# Fitting a nanobody to a VOC domain

A tryptophan on a loop marked this binding site, next to strands carrying a lysine and several more aromatic side chains. The target was a VOC domain-containing protein from candidate-phylum bacteria, and the binder was a nanobody.

Target sequence: MKSNVAHIYLYVSDLKNSYGFYSKFLTFLDYRETVNKDWGFAFNNGGTSIWFEKARPGYVEKGYHRKRIGLNHLAFRVNSKEEVDKFYTEFLNANEIPTLYETPKPFPEYEEGYYAVYFEDPDRIKLEVAYYP

Starting nanobody: EVKLVESGGGLVQPGGSLRLSCAASGSLSIFHFMGWYRQTPGKQRDLVADILSNDRERYGDSVKGRFTISRDNTKNTVYLQMNSLKPEDTAVYYCYGVTLQTNVYWGQGTQVTVSS

Structure prediction before any mutation:
């Protein structure tokens, strides 16, 4: 039996801020906006849908932290090192989004040819765009 | 393939009531949310109401307090109870449903006419 991730559902602290970030980010990666409601939005690339909804009152206060039990980061695989660099230049740098760990850079400790950039969304959810053979 | 079929439209006097039904050919459990849009000729479809899988209800501003959406999972049917109808409620009403994969299903519509 084989499977794929069908969808990911994320709560965010501010729906408008997250939409401004994710609509540009995911469109750059060829996702299409498929849902846009006052309570949430979603994007789909033909294989996986990613949903975003405003966190309920009482659940926003503690925020997200990548070192708590839960999601450490989310990674998107692209098809070449050049695509990672293009994403960095034309999206991250162009929109003045800081990167983490002085990326993009190689990560040979993961495997030869691994090349990635790390950054954060408005809630400091850690994101990665990576190439690896 | 799930199909959605609306019923219950018709002619009604101002101040009257109608109940629309949207019957699904399969389980409603595939939908993250379902609801109703309406369209008058030459205009875009307007949100009337939707209901999420956790039973949260949403309403367009023009229908709040007059319309109620509900769902019966045993009959695979979504309902729209329309009370205190006004001439501006005249439209074709479309049932719709959206899955977690963001697949969208539409019915073919049912006409509601509010006229004295």
């Amino acid at each position: 039996m084989k499977s794929n991730v069908a969808h990911i559902y994320l709560y965010v602290s501010d729906l408008k801020n997250s939409y401004g970030f994710y609509s540009k980010f995911l469109t750059f990666l060829d996702y299409r906006e498929t849902v846009n409601k006052d309570w949430g939005f979603a994007f789909n690339n033909g294989g996986t849908s990613i949903w975003f909804e405003k966190a309920r009152p009482g659940y926003v206060e503690k925020g997200y932290h990548r070192k708590r039990i839960g999601l450490n980061h989310l990674a998107f695989r692209v098809n070449s090192k050049e695509e990672v660099d293009k994403f960095y230049t034309e999206f991250l740098n162009a929109n003045e989004i800081p990167t983490l760990y002085e990326t993009p850079k190689p990560f040979p400790e993961y495997e030869e040819g691994y090349y990635a950039v790390y950054f954060e969304d408005p809630d400091r959810i850690k994101l990665e765009v990576a190439y690896y053979p | 393939e799930v199909k959605l079929v609306e019923s219950g439209g018709g002619l009604v006097q101002p101040g009257g009531s109608l109940r629309l039904s949207c019957a699904a050919s399969g389980s409603l459990s595939i939908f993250h949310f379902m609801g109703w849009y309406r369209q008058t000729p030459g205009k875009q479809r307007d949100l009337v109401a939707d209901i999420l899988s956790n039973d949260r209800e949403r309403y367009g501003d023009s229908v709040k307090g007059r319309f109620t959406i509900s769902r019966d999972n045993t009959k695979n049917t979504v309902y729209l109870q329309m009370n205190s109808l006004k001439p501006e409620d005249t439209a074709v009403y479309y049932c719709y449903g959206v899955t977690l994969q963001t697949n969208v299903y539409w019915g073919q519509g049912t006409q509601v006419t509010v006229s004295s």

Structures and outcomes alike came from computation, not from laboratory measurement. Each mutant was made from, and compared with, the best design so far, called the baseline. Numbering ran sequentially along each chain and followed no antibody scheme.

## 1. His32Val/Arg56Gln/Tyr96Leu

Binder His32 hydrogen-bonded to target Tyr9, Arg56 formed a salt bridge with target Glu53, and Tyr96 hydrogen-bonded to target Lys37. These mutations made for a worse predicted binder. No reliable pose emerged, but losing polar partners was a plausible cause.

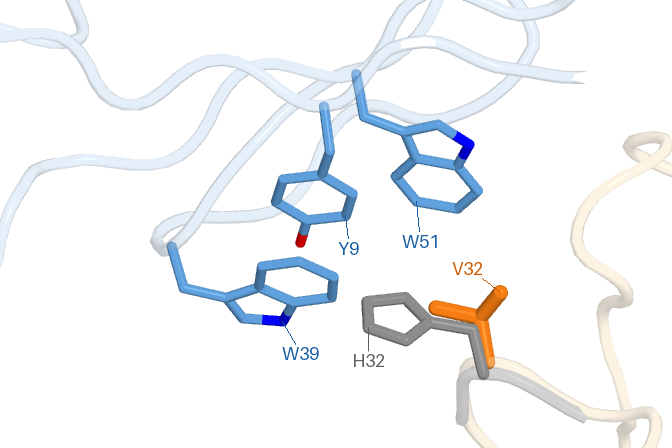
His32Val laid onto the baseline pose beside target Tyr9, Trp39 and Trp51, with the old side chain gray, the new orange and the target blue. Dashes in these pictures mark polar contacts in a single prediction; the text counts only contacts that most of the models share.

## 2. Leu52Tyr/Leu100Gly

Binder Leu52 touched target Trp39, while Leu100 rested against target His7, Tyr9 and Trp51. This mutant was modelled as a weaker binder than the baseline. Its placement was uncertain, though glycine probably left the aromatic patch uncovered and loosened CDR3.

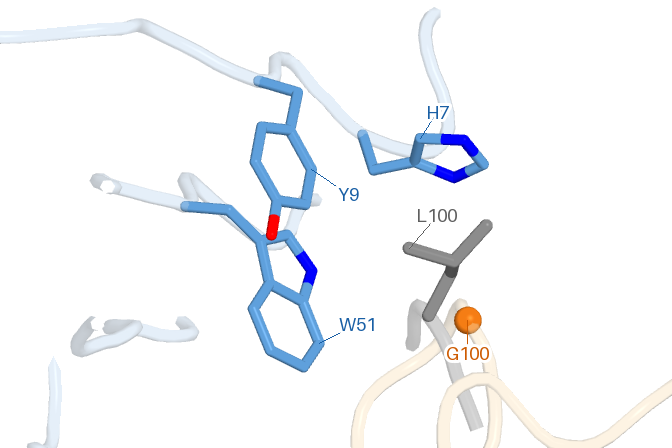
Leu100Gly laid onto the baseline pose, with target His7, Tyr9 and Trp51.

## 3. Asp50Val/Arg58Leu

In CDR2, Asp50 formed a salt bridge with target Lys37, and Arg58 lay against target Trp39. Predicted affinity decreased. The pose was unresolved, but valine could not have supplied the lysine's countercharge.

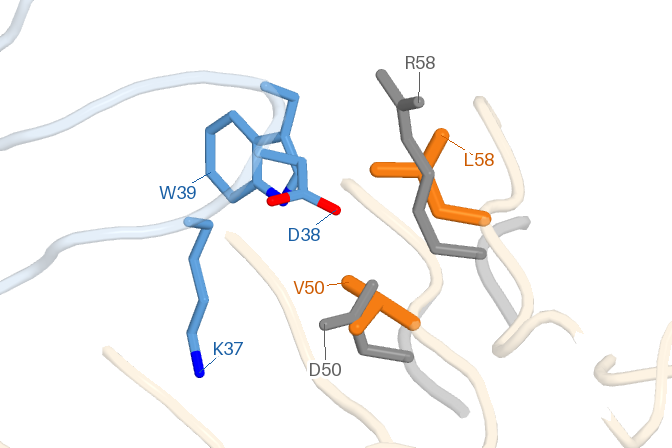
Asp50Val and Arg58Leu near target Lys37, Asp38 and Trp39.

## 4. Leu52Phe/Arg58Pro/Val104Ala

Binder Leu52 and Arg58 both touched target Trp39, while Val104 had no steady contact. The mutations improved computed binding, and this mutant became the baseline. Phe52 and Pro58 still met the tryptophan, and binder Asp50 now hydrogen-bonded to it. A better fit around the indole may have helped, although no mutation was isolated.

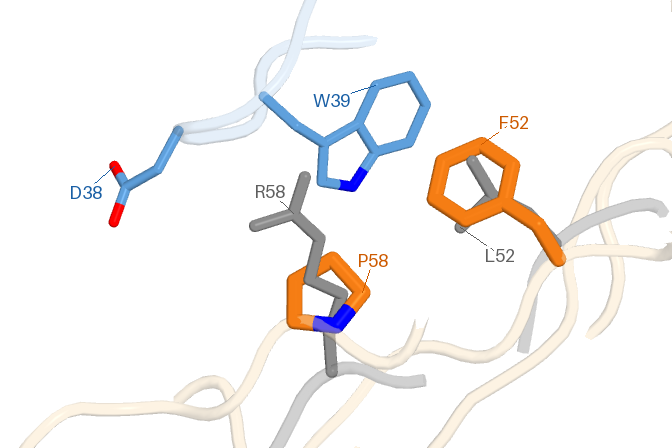
Leu52Phe and Arg58Pro near target Asp38 and Trp39.

## 5. His32Leu/Thr102Ser

Binder His32 contacted target Tyr9 and Trp51. Thr102, in CDR3, hydrogen-bonded to target Thr34 and Asn44 and touched Val35 and Trp51. The mutant fell far short of the baseline in the prediction and had no dependable pose. Losing histidine's polar ring, threonine's methyl group or both may have been responsible.

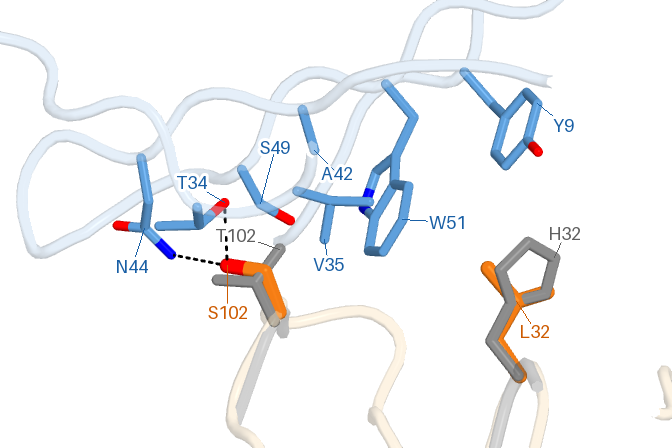
His32Leu and Thr102Ser among target Tyr9, Thr34, Val35, Asn44 and Trp51.

## 6. Phe33Tyr/Asp50Tyr

Binder Phe33 nestled among target Val35, Lys37, Trp39 and Trp51, and binder Asp50 bonded to the same Lys37 and Trp39. The two tyrosines made for a far worse predicted binder. The geometry was unsettled, but crowding and the lost negative charge were reasonable suspects.

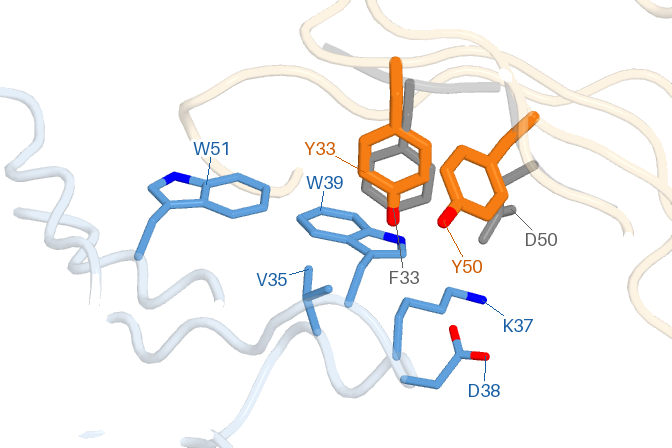
Phe33Tyr and Asp50Tyr beside target Val35, Lys37, Trp39 and Trp51.

## 7. Asp50Asn/Arg56Leu/Pro58Tyr

Binder Asp50 and Arg56 paired with target Lys37 and Glu53 respectively, while Pro58 touched target Trp39. Set against the baseline, this mutant was predicted to be a much weaker binder. It could not be placed reliably. Neutralizing the binder's side of both salt bridges probably contributed.

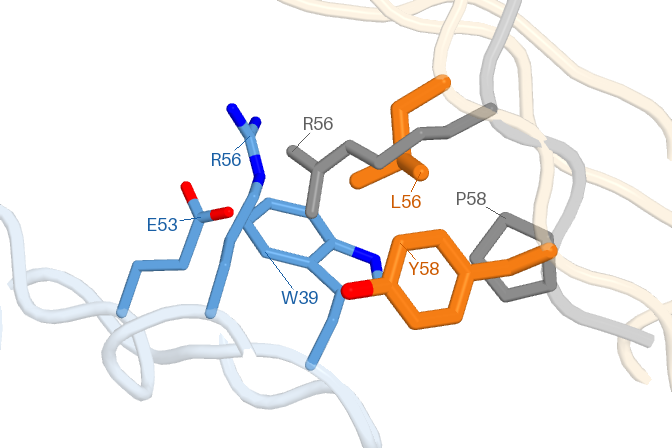
Arg56Leu and Pro58Tyr with target Trp39, Glu53 and Arg56.

## 8. His32Leu/Phe52Arg/Leu100Trp

Binder His32 and Leu100 shared target Tyr9 and Trp51, and Phe52 leaned on target Trp39. Modelled affinity dropped sharply. With no trustworthy pose, the effects of a lost hydrogen bond, a new charge and extra bulk could not be separated.

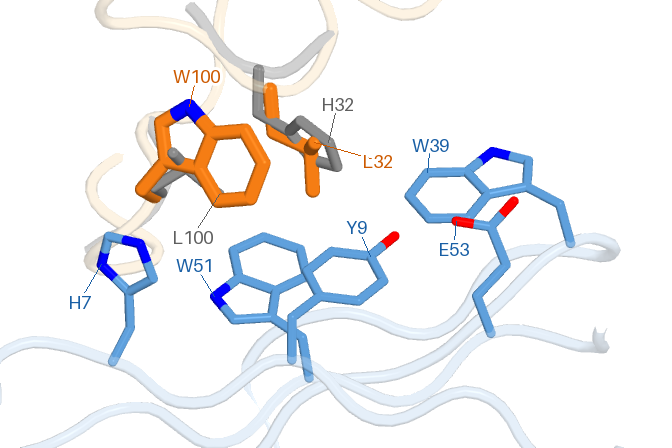
His32Leu and Leu100Trp near target His7, Tyr9, Trp39 and Trp51.

## 9. Phe52Trp/Tyr96Gln/Leu100Trp

Binder Phe52 met target Trp39, Tyr96 hydrogen-bonded to target Lys37, and Leu100 covered target His7, Tyr9 and Trp51. The predicted effect was to reduce binding.

Gln96 only grazed the lysine, and Trp100 kept its backbone hydrogen bonds but stopped packing against target Trp51. Target Trp39 touched binder Trp52 and gained Tyr59, but lost its contact with Pro58 and its hydrogen bond to Asp50. The larger rings had perhaps disturbed the fit.

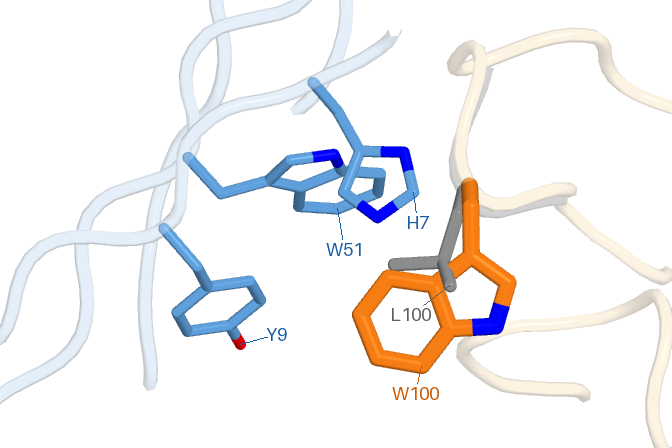
Leu100Trp with target His7, Tyr9 and Trp51.

## 10. Phe33Ile/Gln101His

Binder Phe33 touched target Val35, Lys37 and both tryptophans of the site, while Gln101 made a backbone hydrogen bond with target Asn44. The mutant was computed to underperform the baseline by a wide margin. No clear pose was available, though isoleucine plausibly covered less surface than the ring had. A cost from His101 also remained possible.

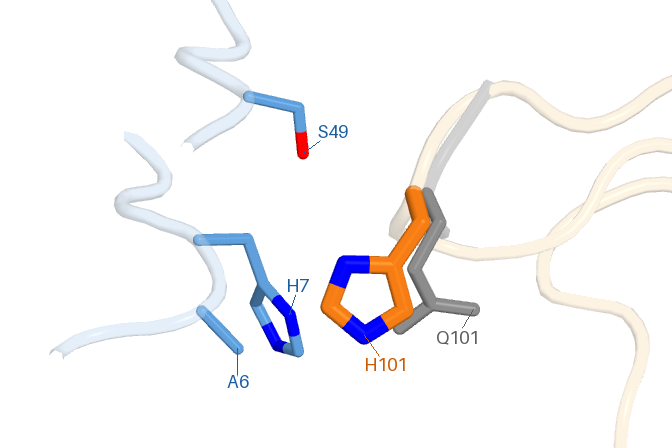
Gln101His near target Ala6, His7 and Ser49.

## 11. Leu100Trp/Thr102Arg

In CDR3, Leu100 lay on the target's aromatic patch, and Thr102 hydrogen-bonded to target Thr34 and Asn44. The pair made for a far worse binder in the model. Placement was doubtful, but such large side chains may not have fitted where the loop ran close to the target's strands.

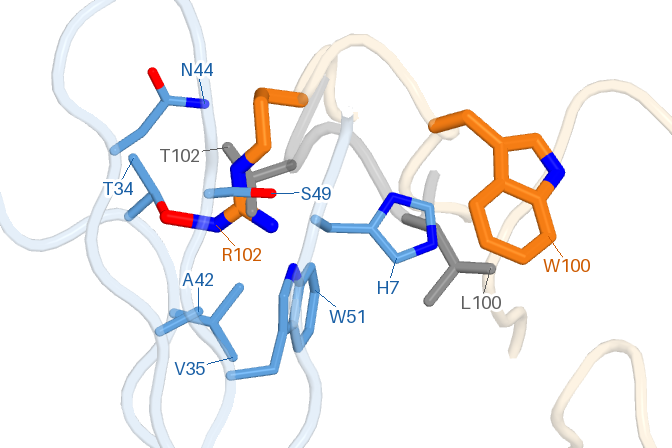
Leu100Trp and Thr102Arg among target His7, Thr34, Val35, Asn44 and Trp51.

## 12. Phe52Leu/Leu100Val

Binder Phe52 touched target Trp39, and Leu100 touched target His7, Tyr9 and Trp51. This mutant was predicted to be a roughly equivalent binder, and the baseline stayed. Leu52 still met target Trp39. Val100 packed only against target His7 but kept the backbone hydrogen bonds to Ser49 and Trp51. A smaller aliphatic residue therefore seemed tolerable, unless Leu52 masked its cost.

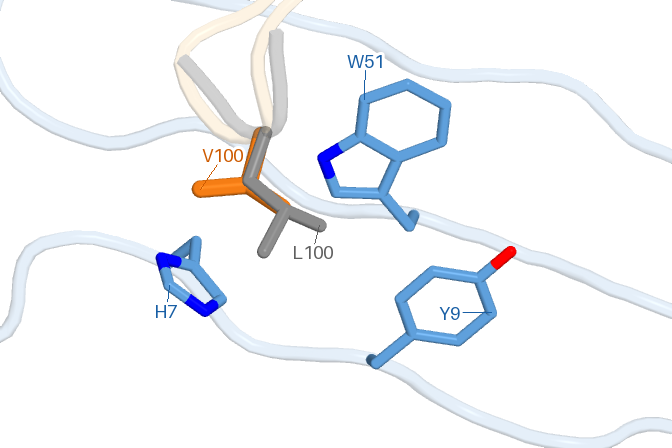
Leu100Val with target His7, Tyr9 and Trp51.

## 13. Phe52Leu/Pro58Phe

Binder Phe52 and Pro58 both rested against target Trp39. Predicted affinity increased, and both mutations were carried forward. Leu52 and Phe58 touched the same tryptophan, so the contacts alone did not explain the gain. Phe58 may have suited the indole better, since Phe52Leu had brought no net gain alongside Leu100Val, but neither was tested alone.

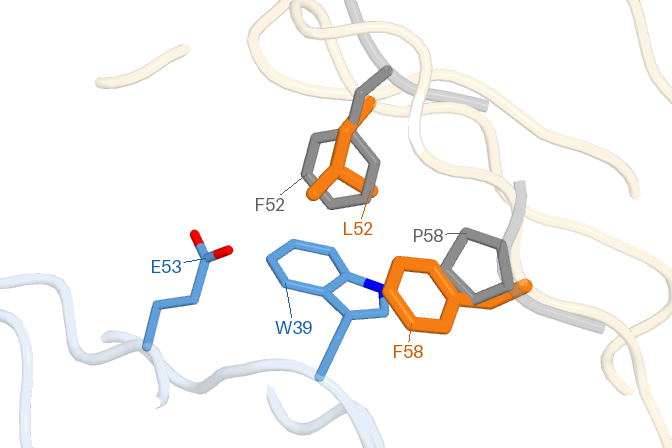
Phe52Leu and Pro58Phe near target Trp39 and Glu53.

## 14. Asn54Asp/Asn103Thr

Neither Asn54 in CDR2 nor Asn103 in CDR3 had a steady contact with the target. Replacing them improved modelled binding and gave a new baseline. Asp54 formed a salt bridge with target Arg56, while Thr103 made no lasting contact. The new charge pair was the likelier cause, and it may also have offset repulsion between target Arg56 and the binder's own Arg56.

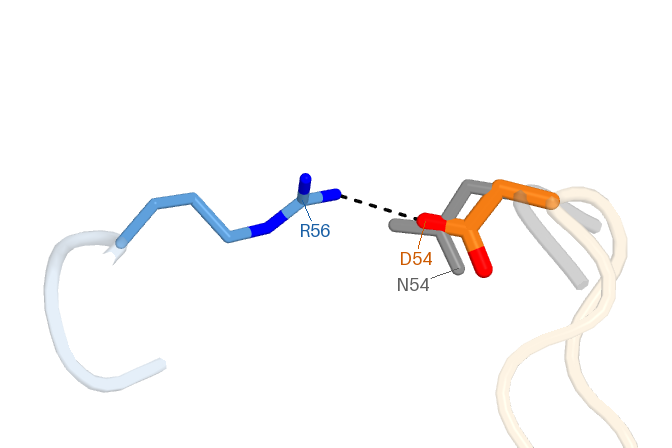
Asn54Asp beside target Arg56.

## 15. Asp54Gln/Arg56Phe

Binder Asp54 paired with target Arg56. Binder Arg56 paired with target Glu53 while sitting near that target arginine. In the prediction, the mutant underperformed the baseline. Phe56 lay against target Arg56, but both salt bridges disappeared, as did a contact between binder His32 and target Trp39. Relieving the repulsion apparently did not repay those losses.

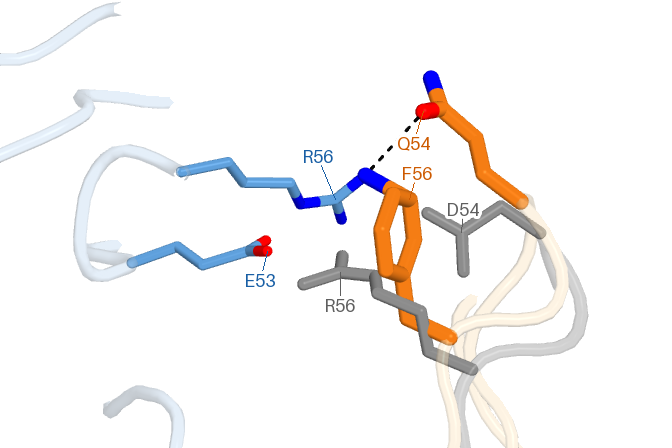
Asp54Gln and Arg56Phe with target Glu53 and Arg56.

## 16. Phe33Ile/Leu52Met

Binder Phe33 contacted target Val35, Lys37, Trp39 and Trp51, and Leu52 touched target Trp39. The mutations made for a worse predicted binder. Met52 kept its partner, but Ile33 reached only the tryptophans. Binder Asp50 lost its packing against target Lys37 and its hydrogen bond to Trp39, which also parted from binder His32. The phenyl ring had probably helped seat its neighbours.

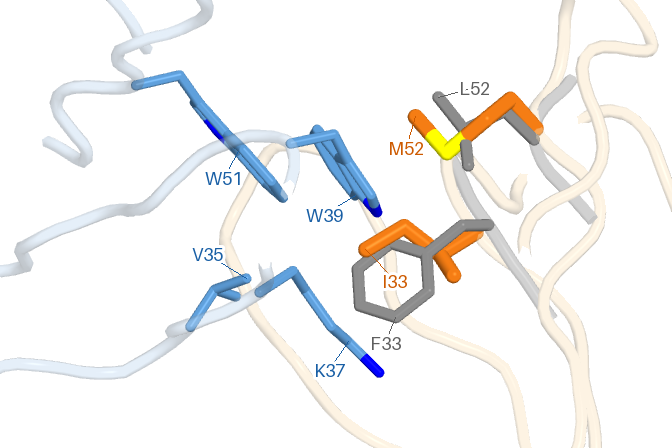
Phe33Ile and Leu52Met among target Val35, Lys37, Trp39 and Trp51.

## The resulting design

Mutant 14 was the best overall, differing from the start by Asn54Asp/Arg58Phe/Asn103Thr/Val104Ala. It was predicted to bind far better than the start, with moderate confidence in the modelled interface.

Final nanobody: EVKLVESGGGLVQPGGSLRLSCAASGSLSIFHFMGWYRQTPGKQRDLVADILSDDREFYGDSVKGRFTISRDNTKNTVYLQMNSLKPEDTAVYYCYGVTLQTTAYWGQGTQVTVSS

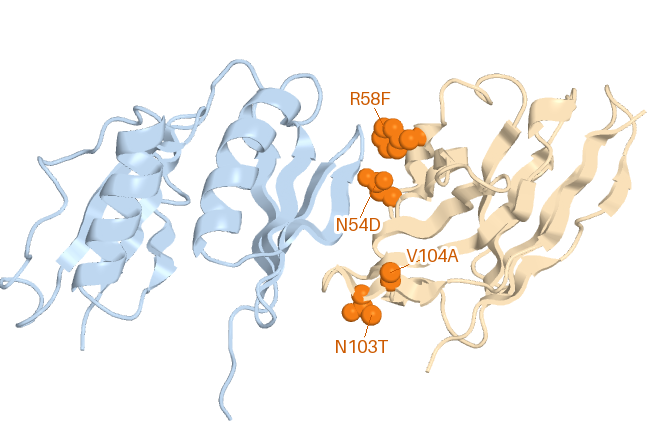
The final complex, with the target pale blue, the binder pale orange and side chains that differ from the start as orange spheres.

## What the target wanted

The predictions favored a binder that surrounded target Trp39 with hydrophobic side chains, best supplied by Phe33, Leu52 and Phe58. Over target Tyr9 and Trp51, they favored the hydrogen-bonding ring of binder His32 and an aliphatic residue at position 100. The small, polar Thr102 tied CDR3 to target Thr34 and Asn44.

They also favored matched charges: binder Asp50 at target Lys37, supported by hydrogen bonds from binder Tyr37 and Tyr96, along with Arg56 at target Glu53 and Asp54 at target Arg56. The changes to avoid, all judged in combination with others, were neutralizing those charges, replacing His32, Phe33, Tyr96 or Thr102, and putting glycine or tryptophan at position 100.